# Swaps in a nanobody against a Flavobacterium ASCH domain-containing protein

Target sequence: MLLTFSKQKFEDLIKKNIKQHTIRADKTNRWKAGNSIQFWNGNPRNTRGKMKPYQFGNAIVDRVLPIEIYPNENKIIVENFTYEKENLDYIAVNDGFDNWEEMKTFFTENFTGKLIIWKDCSWL

Starting nanobody sequence: QVQLVESGGGSVQAGGSLRLSCAASGRTSIINIMAWFRQAPGKERENVAVILLSDGSTYYAESVKGRFTISRDNAKNTVYLQMNSLKPEDTAVYYCAAGINPLGGFAPAFLYRYWGQGTQVTVSS

Folding the sequences together gives this model.
């Protein structure tokens, strides 16, 4: 299964083991533990862009957790546990943002989806 | 695979001390961070203390600062929680947890991949 990332910083943070998860809508529940992951810089289905997309690694899905993000309430719920305050910054950093304030610029409205956590990374 | 085994729980009177131990075994080289969590009945599990295995940096919940100390024994792959000046409010099941995240500080429980089964601490007034 493909995970595409549009920013070079996410590739760099994934390779450094700093970005350890990603958040996707997954409305059809296609992500499951044990699924193979391909990490892509850019979308391989978009051939009209100025930069050519490329695969930079592989991994295995470790866990898939339900997540709800309430940016205006400064609240995240993962597996029915509510996270606030400094925990928001830890979640944001592990998702590849500088902090919760940056993460809110990407999640501007209430969001429901899946937190996808991977293991067994290999590069190139 | 990593296994964590807690020990040292028990009952003490308020003002007393206990020392918890967490022995890690298996593929321990992948562990970068270890922590103690606790859960009282009817409450959410809370992070109590964290130690980074790379440089030994430690972090504490405000409620335990100055009373609890987290430490490690590299030779035995063991982490300790020294709990002094115990209060009835410290009564909980204490869990050892381990993660692969190299970043320090407090982190939500779901970021810790390995967990022990917990040890009961009871502080009577």
């Amino acid at each position: 299964m493909l995970l595409t990332f549009s920013k070079q910083k996410f590739e760099d943070l994934i390779k450094k083991n700093i970005k350890q998860h990603t958040i996707r809508a997954d409305k059809t529940n296609r992500w499951k533990a044990g699924n193979s992951i391909q990490f892509w810089n850019g979308n391989p289905r978009n051939t009209r862009g100025k930069m050519k997309p490329y695969q930079f690694g592989n991994a295995i899905v470790d866990r898939v957790l339900p997540i709800e993000i309430y940016p205006n309430e400064n609240k995240i719920i993962v597996e029915n546990f509510t996270y606030e305050k400094e925990n928001l910054d830890y979640i944001a950093v592990n998702d590849g943002f500088d902090n919760w304030e940056e993460m809110k610029t990407f999640f501007t409205e209430n969001f429901t989806g899946k937190l996808i956590i991977w293991k067994d990374c290999s590069w190139l | 695979q990593v296994q964590l085994v807690e020990s040292g729980g028990g009952s003490v009177q308020a003002g007393g001390s206990l020392r918890l131990s967490c022995a890690a075994s298996g593929r321990t080289s992948i562990i970068n961070i270890m922590a103690w969590f606790r859960q009282a009945p009817g409450k959410e599990r809370e992070n109590v203390a964290v130690i980074l295995l790379s440089d030994g940096s430690t972090y504490y919940a405000e409620s335990v600062k100055g009373r609890f100390t987290i430490s490690r024994d590299n030779a035995k792959n063991t982490v300790y929680l020294q709990m002094n000046s115990l209060k009835p409010e410290d009564t909980a099941v204490y869990y050892c947890a381990a993660g692969i995240n190299p970043l320090g500080g407090f982190a939500p429980a779901f970021l810790y991949r390995y967990w022990g089964q917990g040890t009961q601490v009871t502080v009577s007034s």

The nanobody met its target, the ASCH domain-containing protein, through the CDR3 loop. Binder Phe110 sat among target Leu65, Val78, Tyr83, Ile91 and Leu115, with a backbone hydrogen bond to Arg63. Binder Pro108 lay against target Tyr83, Asn87, Tyr90 and Ile91. Along a target helix, binder Leu103 touched Val93, while binder Asn101 and Leu111 met Asn94.

All structures and binding outcomes here were computed, not measured. Numbering is sequential along each chain and follows no antibody scheme. Every swap was in the binder, and each trial was built on and compared with the best design so far, called the reference.

## Trial 1: I100Y+F106Y

In the I100Y+F106Y variant, predicted recognition of the target was about equal to that of the reference. Ile100 had only grazed target Asn17 and Gln20, whereas Tyr100 rested on both and made a backbone hydrogen bond to Gln20. Tyr106 stayed peripheral. Binder Pro102 gained contact with target Ile18, but binder Arg113 approached the like charge of target Arg63, possibly offsetting the gains. Neither swap was kept.

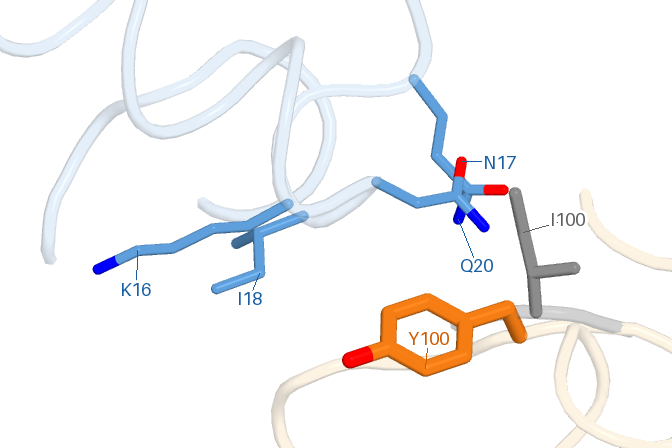
I100Y beside target Asn17 and Gln20, with the old side chain gray, the new one orange and target residues blue. These views use one predicted model apiece and draw its polar contacts as dashes; the text counts only contacts that most of the models share.

## Trial 2: G105Y+L111I

For G105Y+L111I, the computed call was weakened binding. Gly105 had skimmed target Tyr90, and Leu111 had leaned on target Asn94. The variant could not be placed reliably, so whether the added ring or the altered branching hurt remained open.

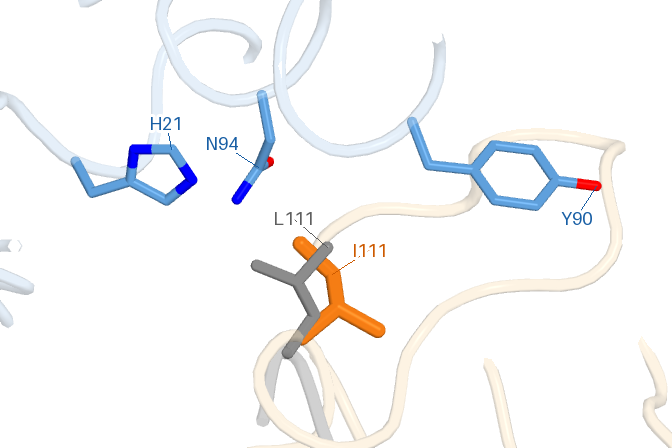
L111I near target His21, Tyr90 and Asn94.

## Trial 3: L52Q+S57R+F106I

L52Q+S57R+F106I gave a worse predicted binder. Leu52 and Ser57, in CDR2, had made no consistent target contact, and Phe106 had hardly reached target Tyr90. No dependable pose emerged, and the old contacts did not explain the loss.

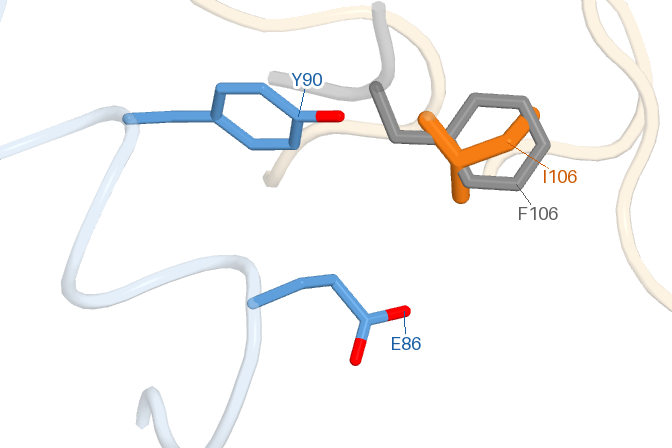
F106I near target Glu86 and Tyr90, with the variant overlaid on the reference pose.

## Trial 4: L103W+R113K

Variant L103W+R113K had lower predicted affinity than the reference. Leu103 had rested on target Val93, and Arg113 had brushed target Lys119. Tryptophan may have been too bulky beside the helix, but the new pose was too uncertain to tell. The starting design remained the reference.

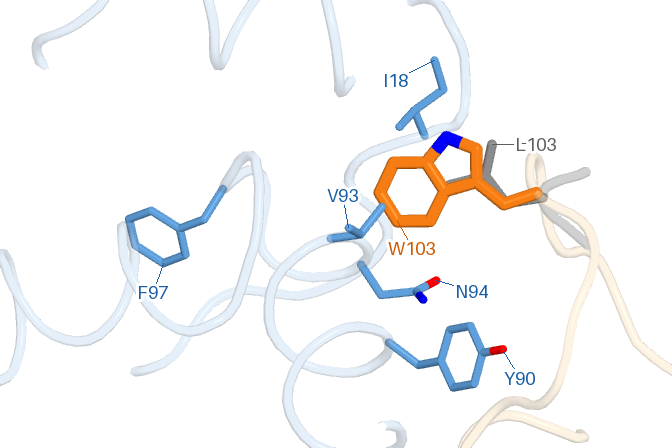
L103W near target Ile18, Val93 and Phe97, with the variant overlaid on the reference pose.

## Trial 5: I100T+L103K+G105F

In the I100T+L103K+G105F variant, modeled recognition of the target was better. Thr100 replaced isoleucine's glancing contacts with a backbone hydrogen bond to target Asn17 and a hydrogen bond to Gln20, suggesting that a small polar residue suited these amides. Lys103 lay on target Ile18, whereas leucine had met Val93. Phe105 set a ring against target Tyr90, and binder Asn101 gained a hydrogen bond to the backbone of target Ile18. No swap could be credited alone, and all three entered the reference.

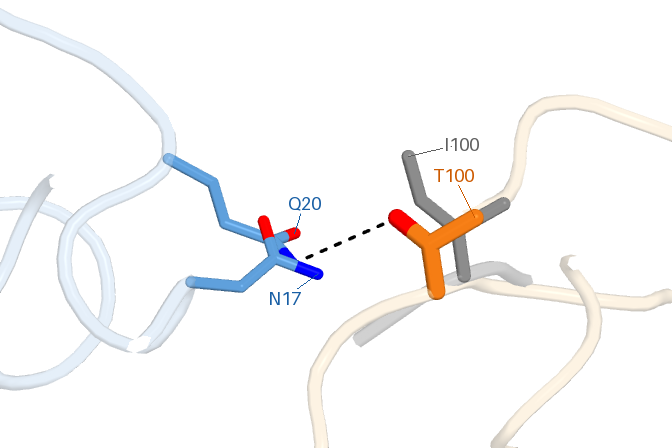
I100T beside target Asn17 and Gln20.

## Trial 6: T100W+N101A

When modeled, T100W+N101A appeared to impair binding severely, leaving no trustworthy pose. Thr100 had bonded to target Asn17 and Gln20, while Asn101 had bridged target Ile18 and Asn94. Alanine cannot form side-chain hydrogen bonds and tryptophan is far larger than threonine, so the pair probably disrupted this polar network.

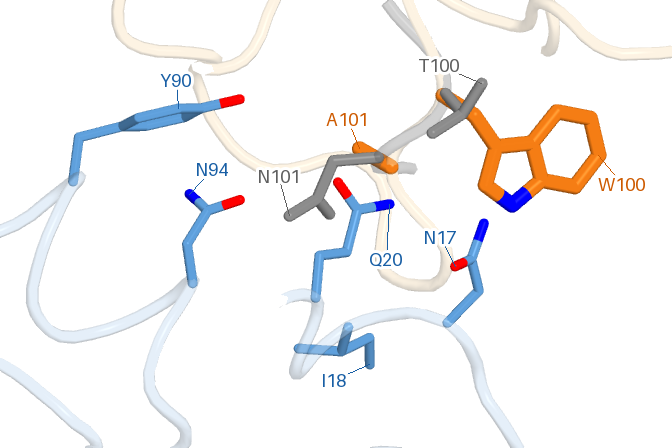
T100W+N101A near target Asn17, Ile18, Gln20 and Asn94, overlaid on the reference pose.

## Trial 7: F110I+L111I

In the F110I+L111I variant, predicted recognition was far poorer than in the reference. Phe110 had filled the hydrophobic pocket around target Leu65 and Leu115, and Leu111 had covered target Tyr90 and Asn94. The new contacts were unresolved. Since isoleucine is also hydrophobic, the loss suggested that shape mattered at one or both positions.

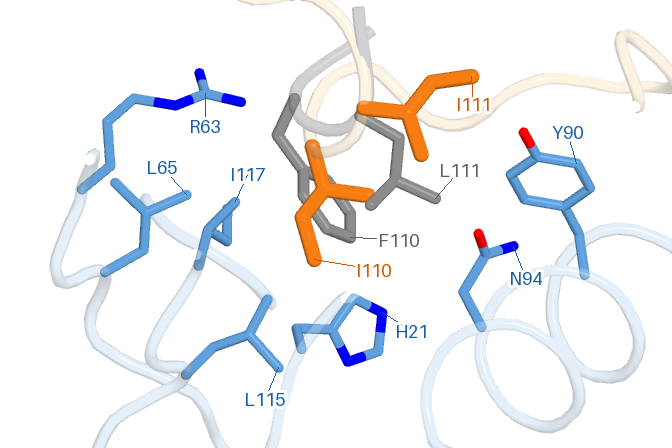
F110I+L111I among target Leu65, Tyr90, Asn94 and Leu115.

## Trial 8: S57R+F106A

For S57R+F106A, the computed call was greatly improved binding. Phe106 had only skirted target Asn87 and Tyr90, whereas Ala106 settled onto Tyr90. Binder Asn101 also gained packing against target Ile18. The smaller side chain may have let CDR3 seat more closely. Arg57, like the serine before it, made no lasting target contact, though a contribution could not be excluded. Both swaps were carried forward.

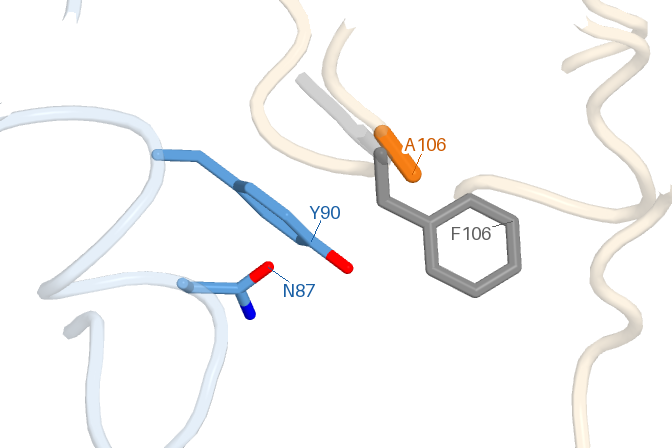
F106A beside target Asn87 and Tyr90.

## Trial 9: Y59W+A106S+P108R

Y59W+A106S+P108R gave a much worse predicted binder, with no reliable placement. Tyr59, in CDR2, had lacked a regular target partner, but Ala106 had met target Tyr90, and Pro108 had fitted against Tyr83, Asn87 and Tyr90. Replacing a compact, rigid proline with a long, charged arginine plausibly cost both fit and loop shape, although that swap was not isolated.

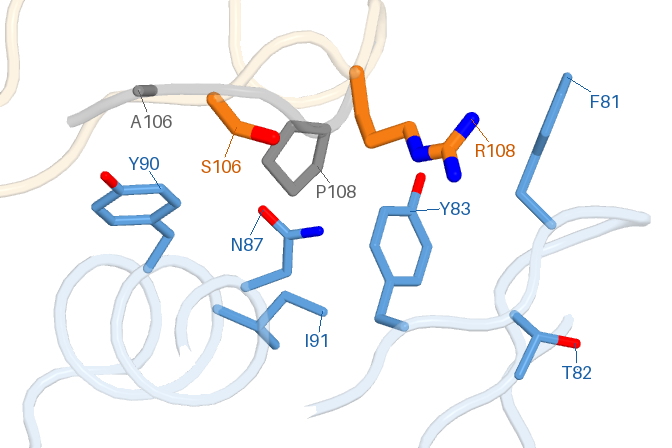
A106S+P108R near target Tyr83, Asn87 and Tyr90.

## Trial 10: T100V+A107P

Variant T100V+A107P had far lower predicted affinity than the reference. Thr100 had hydrogen-bonded to target Asn17 and Gln20, and valine matches its shape but lacks its hydroxyl. Ala107 had scarcely met target Asn87, yet proline there would constrain the backbone. Either change could have hurt, and no credible pose was available to separate them.

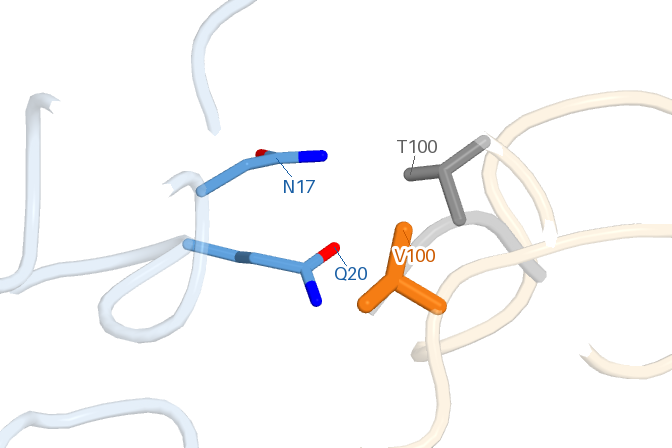
T100V beside target Asn17 and Gln20.

## Trial 11: F105Y+P108S+F110Y

In the F105Y+P108S+F110Y variant, modeled recognition was much poorer, and the pose was uncertain. Phe105 and Pro108 had both contacted target Tyr90, while Phe110 had occupied the pocket. Each swap put a hydroxyl on a previously nonpolar contact, and burying those groups may have been costly.

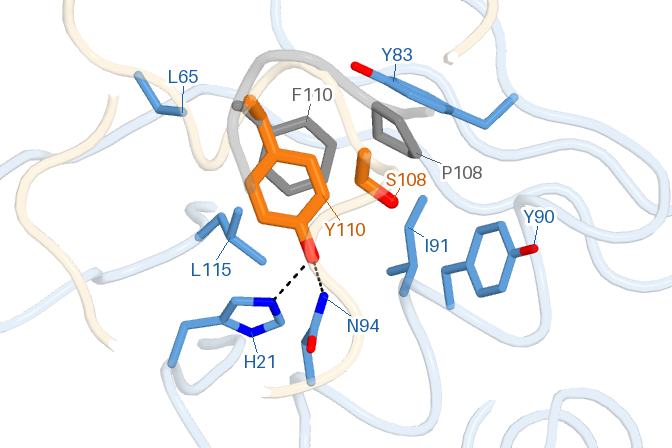
P108S+F110Y among target Leu65, Tyr83, Tyr90 and Leu115.

## Trial 12: F105S+A107T

When modeled, F105S+A107T appeared to enhance binding. Where Ala107 had grazed target Asn87, Thr107 hydrogen-bonded to it and pressed against Tyr90. Threonine's hydroxyl and methyl seemed well matched to an amide beside an aromatic ring. Ser105 kept contact with target Tyr90 despite losing its own ring. The two swaps joined the reference together.

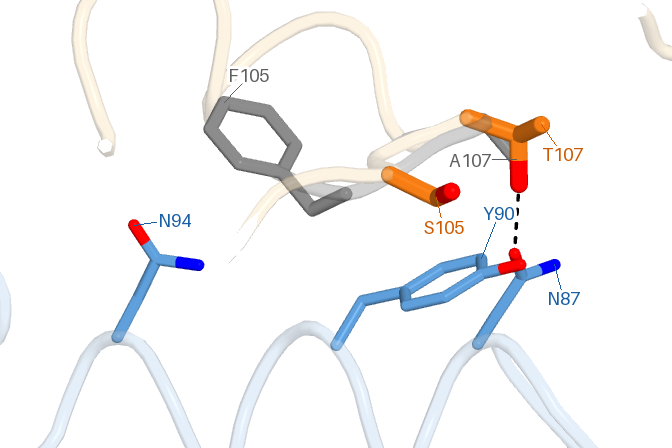
F105S+A107T beside target Asn87, Tyr90 and Asn94.

## Trial 13: K103M+A109F+F110Y

In the K103M+A109F+F110Y variant, predicted recognition was far poorer than in the reference. Tyr110 stayed in the pocket, hydrogen-bonding to target His21 and touching Ile117, but lost phenylalanine's contact with Tyr83 and backbone bond to Arg63. Met103 lay on target Tyr90, whereas lysine had met Ile18 and Val93. Phe109, like alanine, only brushed target Tyr83.

Elsewhere, binder Gly104 and Ala106 gained contacts with target Tyr90 and Glu86, respectively. However, binder Thr100 lost its backbone bond to target Asn17, Pro102 left target Ile18, and framework Glu44 left target Phe81. The binder had apparently shifted, and the new contacts did not repay the lost ones.

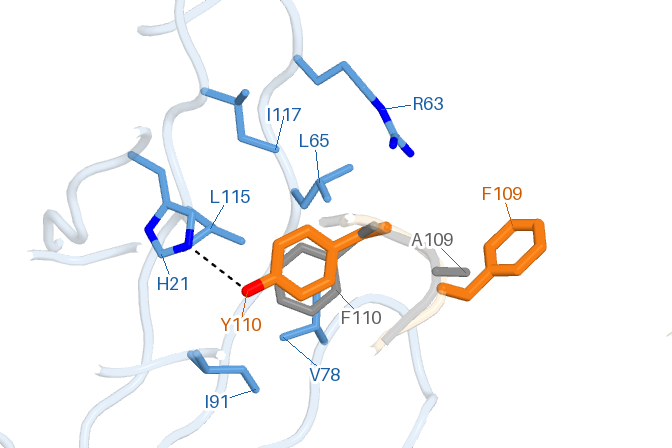
A109F+F110Y near target His21, Arg63, Leu65 and Ile117.

## Trial 14: P102Y+S105N+L111K

For P102Y+S105N+L111K, the computed call was sharply weakened binding. Pro102 had rested on target Ile18, Ser105 on target Tyr90, and Leu111 on target Tyr90 and Asn94. Burying lysine's charge or losing proline's stiffness could account for this, but the variant had no settled pose to inspect.

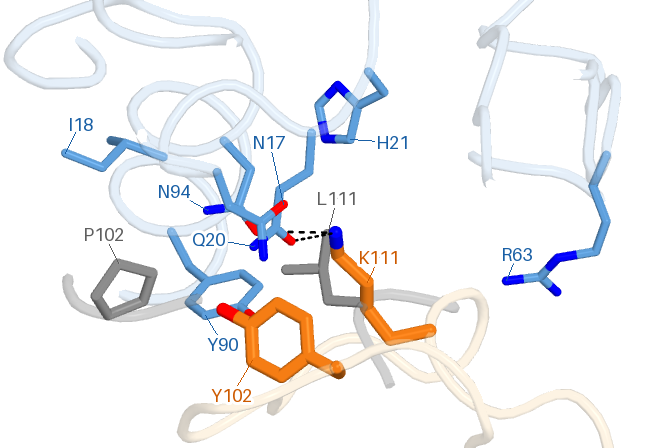
P102Y+L111K near target Ile18, Tyr90 and Asn94.

## Trial 15: I33Q+S105F

I33Q+S105F gave a better predicted binder, which became the reference. The restored Phe105 met target Tyr90 as serine had, perhaps over a broader surface. Position 33, in CDR1, made no persistent target contact before or after, and binder Lys103 lost contact with target Val93. The contacts did not establish which swap brought the gain.

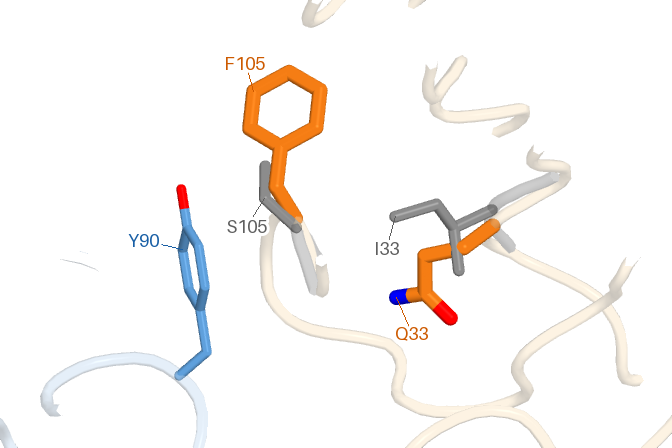
I33Q+S105F, shown with target Tyr90.

## Trial 16: T100S+F105Q+F110S

Variant T100S+F105Q+F110S had much lower predicted affinity and could not be positioned with confidence. Ser100 retained a hydroxyl where threonine had met target Asn17 and Gln20, but Gln105 removed the ring facing target Tyr90. Ser110 was probably too small and polar to fill the pocket. The reference stood.

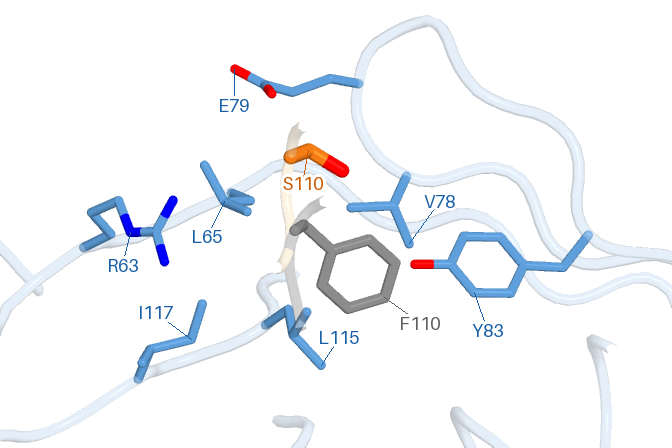
F110S among target Leu65, Val78, Tyr83 and Leu115.

## The resulting design

The best design came from trial 15 and carried I33Q+S57R+I100T+L103K+G105F+F106A+A107T. It was predicted to bind far better than the starting nanobody, through a confidently modeled interface.

Final sequence: QVQLVESGGGSVQAGGSLRLSCAASGRTSIINQMAWFRQAPGKERENVAVILLSDGRTYYAESVKGRFTISRDNAKNTVYLQMNSLKPEDTAVYYCAAGTNPKGFATPAFLYRYWGQGTQVTVSS

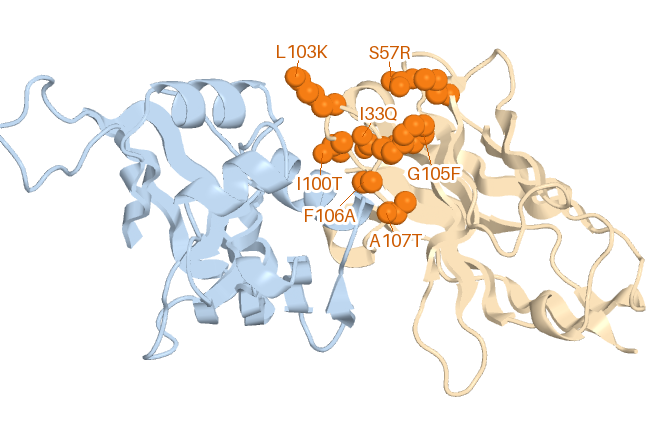
The whole final complex, with the target pale blue, the binder pale orange and side chains that differ from the start as orange spheres.

## What the predictions favored

The predictions favored a CDR3 that engaged three patches of the target. Because swaps always came in groups, each preference is an inference.

In the hydrophobic pocket formed by target Leu65, Val78, Tyr83, Ile91 and Leu115, they favored binder Phe110. Every variant with isoleucine, tyrosine or serine there fared far worse.

Around target Tyr90, they favored close packing by binder Phe105, Pro108 and Leu111, a small residue at 106, and Thr107 bonding to target Asn87. Position 105 also accommodated serine.

At the target loop holding Asn17, Ile18 and Gln20, they favored compact hydrogen-bonding residues: binder Thr100 and Asn101, the latter also reaching target Asn94. Binder Pro102 and Lys103 covered target Ile18.

The predictions argued against reshaping Phe110, replacing Pro108 or Leu111, especially with charged residues, and stripping the hydrogen-bonding groups from Thr100 and Asn101.